Researcher: The target is a DUF7668 domain-containing protein from an unclassified Pseudomonas.

Target sequence: MDVDPPLQQQIRELVNALVTADYATLCAEGWLGRLRQDDVQLCLHEYGATLVAPPPAFIDSIERYAYQDGSGLHLDVPLWTAEEGLSDLTLSLQVLFEGDRPQLQMLDLHVL

Starting nanobody, numbered sequentially along the chain: EVQLVESGGGLVQAGGSLRLSCVASGITISDNIMAWYRQPPGNERDWVATIYDSWLFYADSVKGRFTVSRDNAKNTLYLQMNSLEPEDTATYYCWDFDNAIWGQGTLVTVSS

Backbone model:
């Protein structure tokens, strides 16, 4: 029986994988969801800044909402870059309450 | 052997308060994704509130009036319902996502 880490820890690991370009982990964990690696890489390349690890307190800045039918959560995570610090580049995540465990997935990567 | 048992429902006048309890047996709920749903007479079951890690989520219709909480020592989930309105009349169900199990429900009737 595998025990999933707390949601906040899973978010930290997902962001770290994105920052370190660890697409193998993003794929293996199912965290890419329906996004293609090529599309994520293109978005990051076009943005042109260098992702860095956020400060540990970044969890407090995540905007969080539940879907009104109770089926999941939507999270908007501001990313950090070496050039800007807190950037306009935003990672949207969802957590779906399907099957026998919650499923954390990237939804979108966009500029505000 | 695994069950959730709700209690605390009853008849209350509009503007009143009730606290619902959901006692779990055969499982520990301290780290589980837990939710309250309600089924108004003649209607489908609607999501009310979710607790996941330290995060709390509420349907728009109850936000500011209802509070979900958990007492790990008593293995109990609570729903504090304040400023009750006739539209809150429903059977309230406790739901444990991790174990995929519903309680039997407790009826709340809010008179005008």
């Amino acid at each position: 029986m595998d025990v999933d880490p707390p949601l906040q820890q899973q978010i930290r690991e997902l962001v770290n994988a994105l920052v370190t370009a660890d697409y193998a982990t993003l794929c293996a964990e199912g965290w890419l969801g329906r996004l293609r690696q090529d599309d994520v890489q293109l978005c990051l390349h076009e943005y042109g800044a260098t992702l860095v690890a956020p400060p540990p307190a970044f969890i407090d800045s995540i905007e969080r909402y539940a879907y009104q039918d109770g089926s999941g959560l939507h999270l908007d995570v501001p990313l950090w870059t070496a050039e800007e610090g807190l950037s306009d580049l935003t990672l949207s995540l969802q957590v779906l309450f399907e099957g026998d465990r919650p499923q954390l997935q990237m939804l979108d990567l966009h500029v505000l | 052997e695994v069950q959730l048992v709700e209690s605390g429902g009853g008849l209350v006048q509009a503007g009143g308060s009730l606290r619902l309890s959901c006692v779990a047996s055969g499982i520990t709920i301290s780290d589980n994704i837990m939710a309250w749903y309600r089924q108004p007479p003649g209607n489908e079951r609607d999501w009310v509130a979710t607790i996941y890690d330290s995060w709390l989520f509420y349907a728009d219709s109850v936000k500011g009036r209802f509070t979900v909480s958990r007492d790990n020592a008593k293995n109990t989930l609570y729903l504090q319902m304040n400023s009750l309105e006739p539209e809150d009349t429903a059977t309230y169900y406790c739901w444990d996502f991790d174990n995929a199990i519903w309680g039997q429900g407790t009826l709340v009737t809010v008179s005008s």

Modeller: All structures and outcomes here come from computation, not from experiment.

Researcher: What does D53→E do in the binder's CDR2?

Modeller: It ranks far lower than the starting design, our baseline. D53 lies against target P6 and L7 and hydrogen-bonds to the L7 backbone. Glutamate keeps the charge and adds length, but this variant cannot be placed reliably, so contacts don't explain the loss.

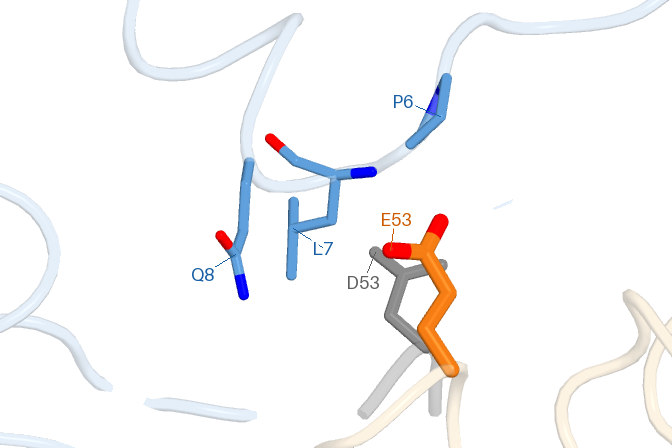
D53→E overlaid on the earlier pose near target P6, L7 and Q8, with the old side chain gray, the new one orange and target residues blue. The close-ups each come from a single predicted structure, whose polar contacts are dashed; the text goes by what most predictions agree on, which may be fewer bonds.

Researcher: And D53→N + Y58→E, both in CDR2?

Modeller: That is a predicted loss. Neutral N53 gives up the aspartate's contacts and only grazes target Q8, while position 58 still just brushes target Q68. Nearby contacts rearrange, and binder S54 loses its hydrogen bond to Q8. Neither substitution can be blamed alone.

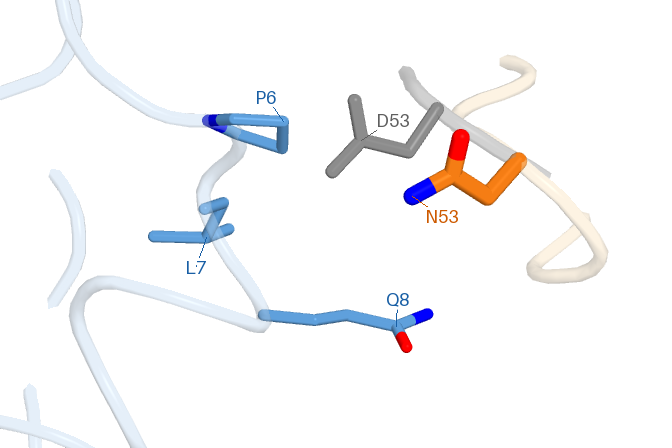
D53→N beside target P6, L7 and Q8.

Researcher: How does F57→K fare, in the same loop?

Modeller: It is expected to be a much weaker binder. F57 rests on target strand residues R64, Y65, A66 and L73. The variant has no dependable pose, but lysine plausibly fits poorly because it removes the ring and brings positive charge near R64.

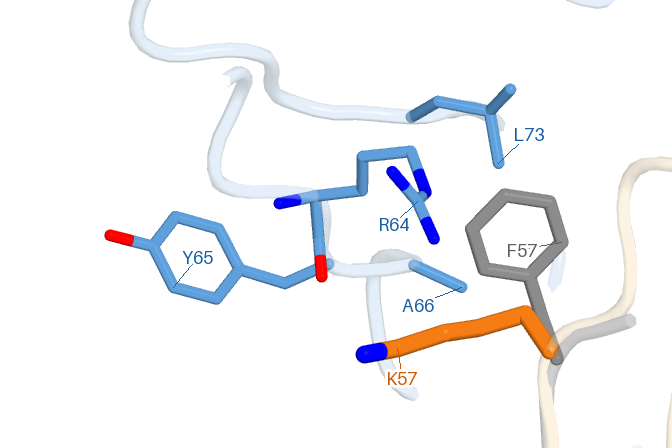
F57→K overlaid on the earlier pose, with target R64, Y65, A66 and L73.

Researcher: What about the uncharged F57→N?

Modeller: It also ranks far lower, with its placement uncertain. Charge alone therefore can't explain both results, and the patch probably needs a broad, nonpolar side chain.

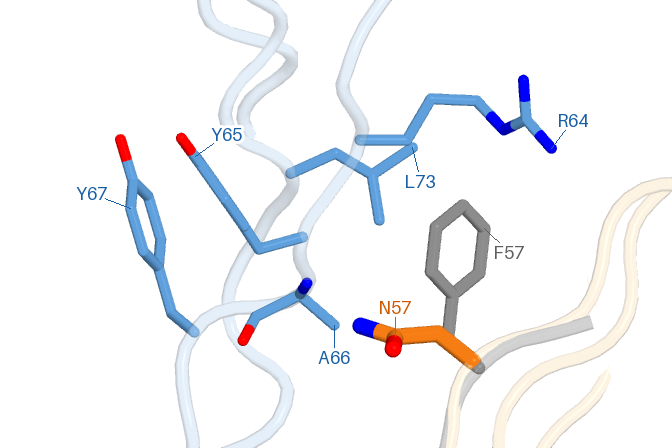
F57→N overlaid on the earlier pose, with target R64 to Y67 and L73.

Researcher: What happens with Y52→D, also in CDR2?

Modeller: A large predicted loss follows. Y52 sits against target L7 and F97. No trustworthy pose emerges with aspartate, though a short, charged side chain would presumably suit those hydrophobic neighbours badly.

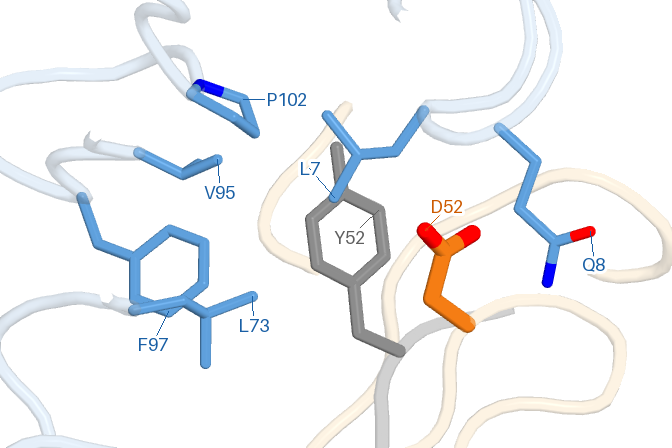
Y52→D among target L7, L73, F97 and P102.

Researcher: And Y58→S?

Modeller: It ranks far below the baseline. Y58 only skims target Q68 and the variant cannot be positioned with confidence, so the contacts leave this unexplained.

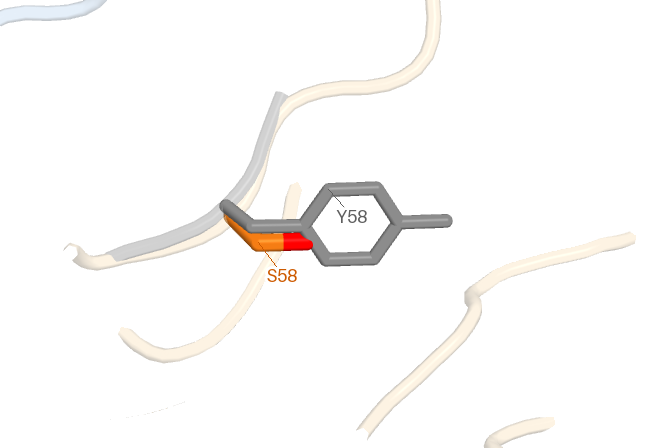
Y58→S overlaid on the earlier pose, with no target residue close enough to draw.

Researcher: This round has D53→E + A100→K, the latter in CDR3.

Modeller: The pair ranks higher and becomes the baseline. E53 keeps contact with target P6 and L7 and hydrogen-bonds to the backbones of L7 and Q8. Binder A100 had no steady partner, whereas K100 bonds to the backbone of target G99. Since D53→E alone ranked far lower, lysine makes the difference here, perhaps by anchoring CDR3.

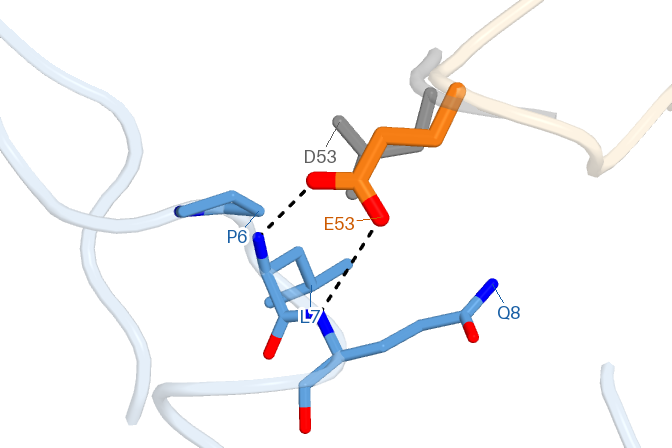
D53→E beside target P6, L7 and Q8.

Researcher: What about I33→T + F57→I, which brings in CDR1?

Modeller: The prediction is a large loss. Binder I33 touches target F97 and P102, and binder F57 covers target R64, A66 and L73. The variant has no reliable pose. Both substitutions shrink hydrophobic side chains, a plausible cause, but their effects can't be separated.

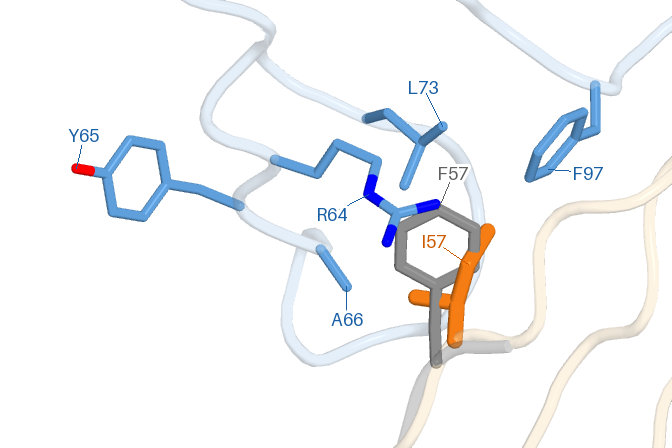
F57→I with target R64, Y65, A66, L73 and F97.

Researcher: How does S54→G do in CDR2?

Modeller: It is a predicted gain and is carried forward. Serine's hydrogen bond to target Q8 disappears and glycine makes no steady contact, but the backbone of binder E53 now bonds to Q8. Glycine's flexibility may let the loop settle into that arrangement.

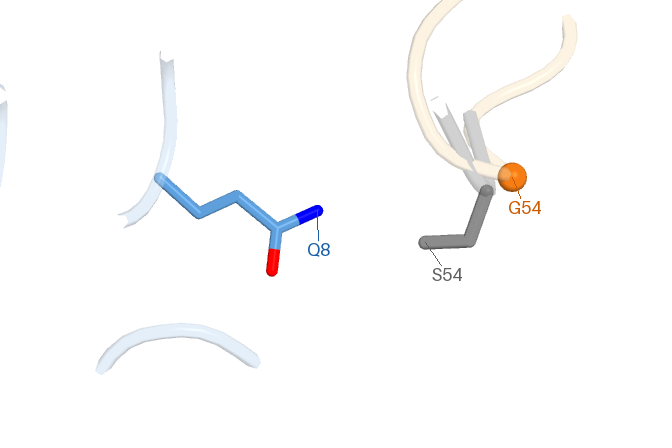
S54→G beside target Q8.

Researcher: And W55→D + A59→H, in that same loop?

Modeller: This design is expected to bind much more weakly. W55 spans target Q8, I11, R64 and L75, while D55 only forms a salt bridge with R64. H59 makes fuller contact with target Q68, but the pose shifts and binder E53 loses its packing against target L7 and its hydrogen bonds to Q8. Losing the large ring is a likely cause, though this round doesn't isolate it.

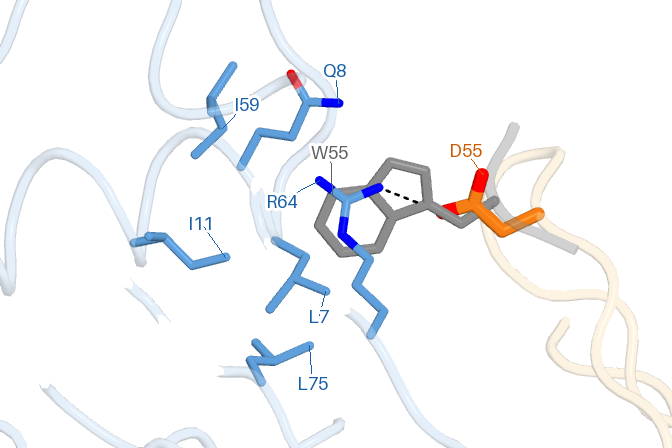
W55→D among target Q8, I11, R64 and L75.

Researcher: What comes of Y52→V + K100→E?

Modeller: The ranking is about level, so the baseline stays. Valine keeps contact with target L7 but not target F97. E100 only brushes target G99 and D100, whose backbones lysine bonded to, and binder E53 gains packing against target Q8. Opposing effects could be cancelling.

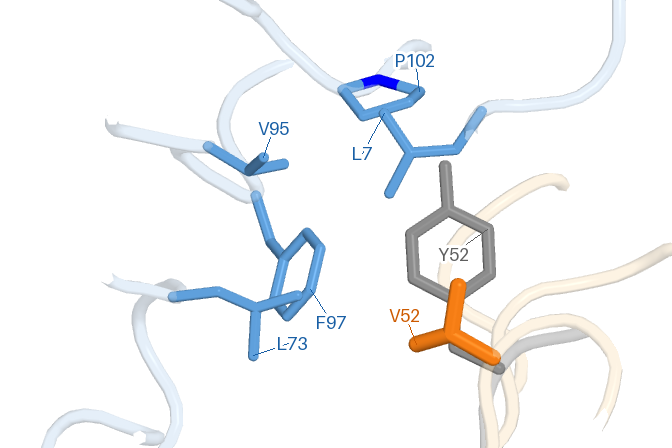
Y52→V among target L7, L73, V95, F97 and P102.

Researcher: What does Y58→S do on the present baseline?

Modeller: It ranks about the same and is not kept. Serine, like tyrosine, hardly meets target Q68. The same substitution was a large predicted loss in the starting design, so its effect appears to depend on the rest of the binder.

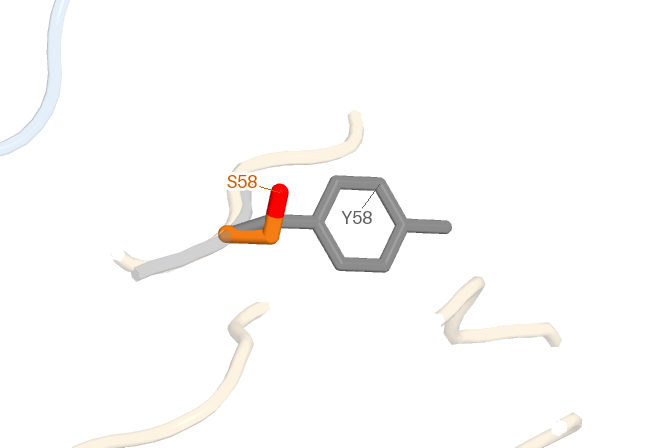
Y58→S, with no target residue close enough to draw.

Researcher: And Y52→I?

Modeller: It is expected to be a stronger binder and becomes the baseline. Isoleucine reaches both target L7 and F97, as tyrosine did. Binder E53 gains packing against target Q8, and binder F97 against target D100. A compact hydrophobic side chain may let the surrounding loops seat more closely.

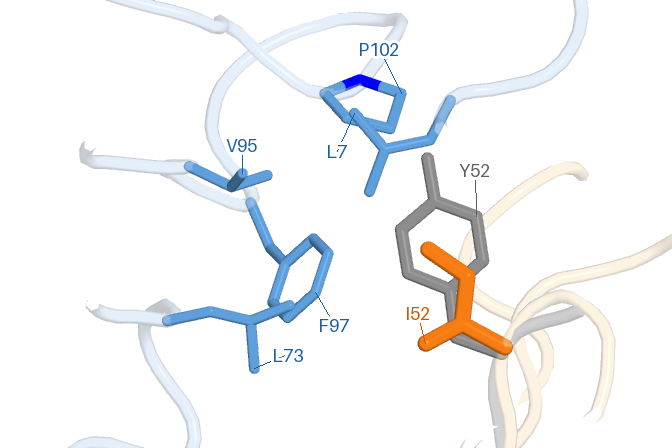
Y52→I among target L7, L73, V95, F97 and P102.

Researcher: What about E53→D, restoring the starting residue?

Modeller: It ranks far lower. Aspartate holds on to target Q8 but loses P6 and L7, and binder F97 comes away from target D100, R101 and P102. Aspartate did reach P6 and L7 in the starting design, so glutamate's extra length seems to matter in this altered setting.

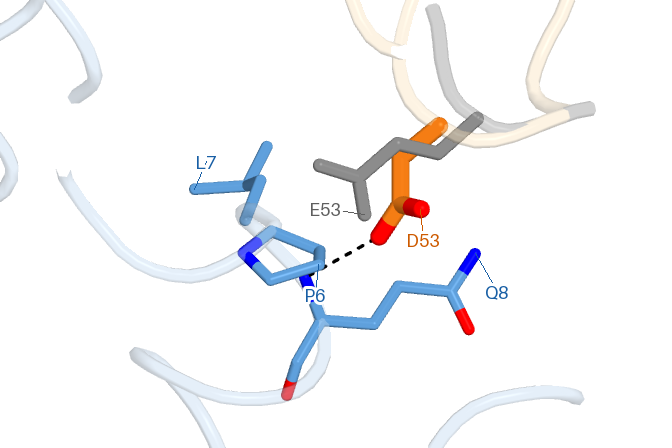
E53→D beside target P6, L7 and Q8.

Researcher: And K100→E by itself?

Modeller: That gives a predicted loss. Lysine donates a hydrogen bond to the backbone of target G99, which glutamate's side chain cannot do. E100 makes only glancing contact with target G99 and D100, and the latter may repel it. This hints that valine offset a cost in the earlier pair.

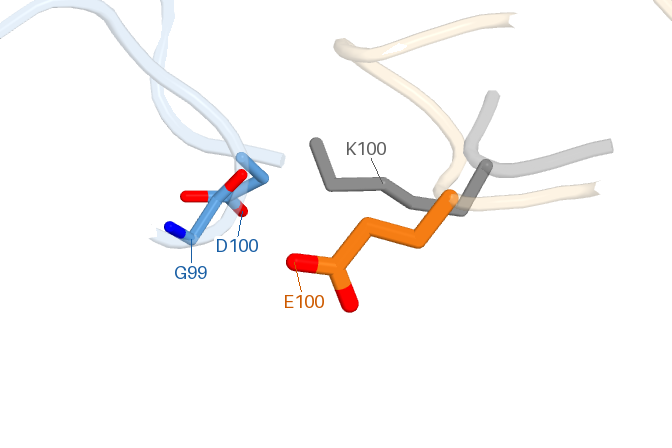
K100→E beside target G99 and D100.

Researcher: How does E53→Y fare?

Modeller: It ranks lower. Tyrosine touches only target P6, giving up the packing and hydrogen bonds at L7 and Q8. Binder I33 also loses target P102, and binder F97 loses target D100. The ring probably cannot replace a carboxylate at the start of this target helix, where backbone NH groups are typically exposed.

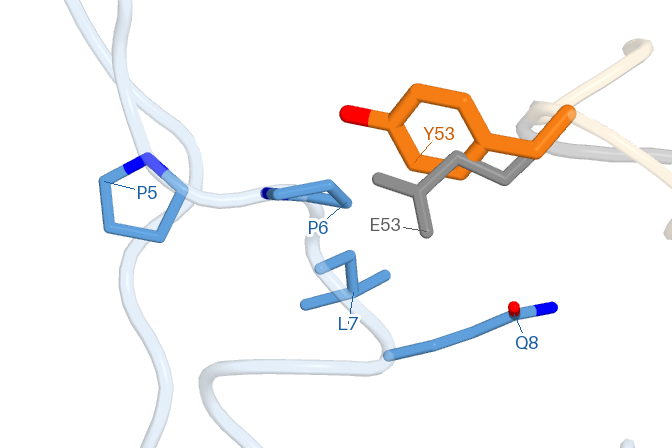
E53→Y beside target P5, P6, L7 and Q8.

Researcher: Which design ranks highest overall?

Modeller: The one carrying Y52→I + D53→E + S54→G + A100→K. It ranks far above the start, and its interface is predicted with confidence.

Final sequence: EVQLVESGGGLVQAGGSLRLSCVASGITISDNIMAWYRQPPGNERDWVATIIEGWLFYADSVKGRFTVSRDNAKNTLYLQMNSLEPEDTATYYCWDFDNKIWGQGTLVTVSS

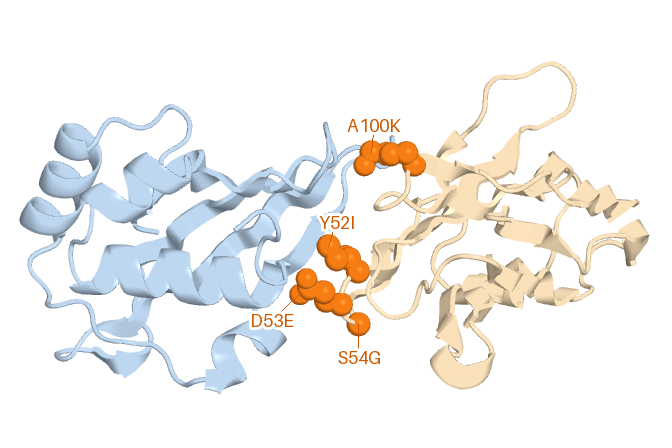
The final complex, with the target pale blue, the binder pale orange and the side chains that differ from the start as orange spheres.

Researcher: What does this target want from a binder?

Modeller: The predictions favor a hydrophobic centre built on CDR2. That means tryptophan at 55 against target Q8, I11, R64 and L75, phenylalanine at 57 over target R64 to A66 and L73, and isoleucine at 52 against target L7 and F97. Binder I33 and F97 both meet target F97 and P102. Framework W47 and D60 engage the region around target Q68, though they and binder F97 were never varied.

Around that centre, the predictions favor hydrogen bonds to the target's backbone, from glutamate at 53 to L7 and Q8 and from lysine at 100 to G99, with glycine at 54. The glutamate is favored in company with the other substitutions, not alone. They argue against lysine or asparagine at 57, acidic residues at 52 or 100, aspartate or tyrosine at 53 in the final setting and, less certainly, smaller polar residues at 33 or 55.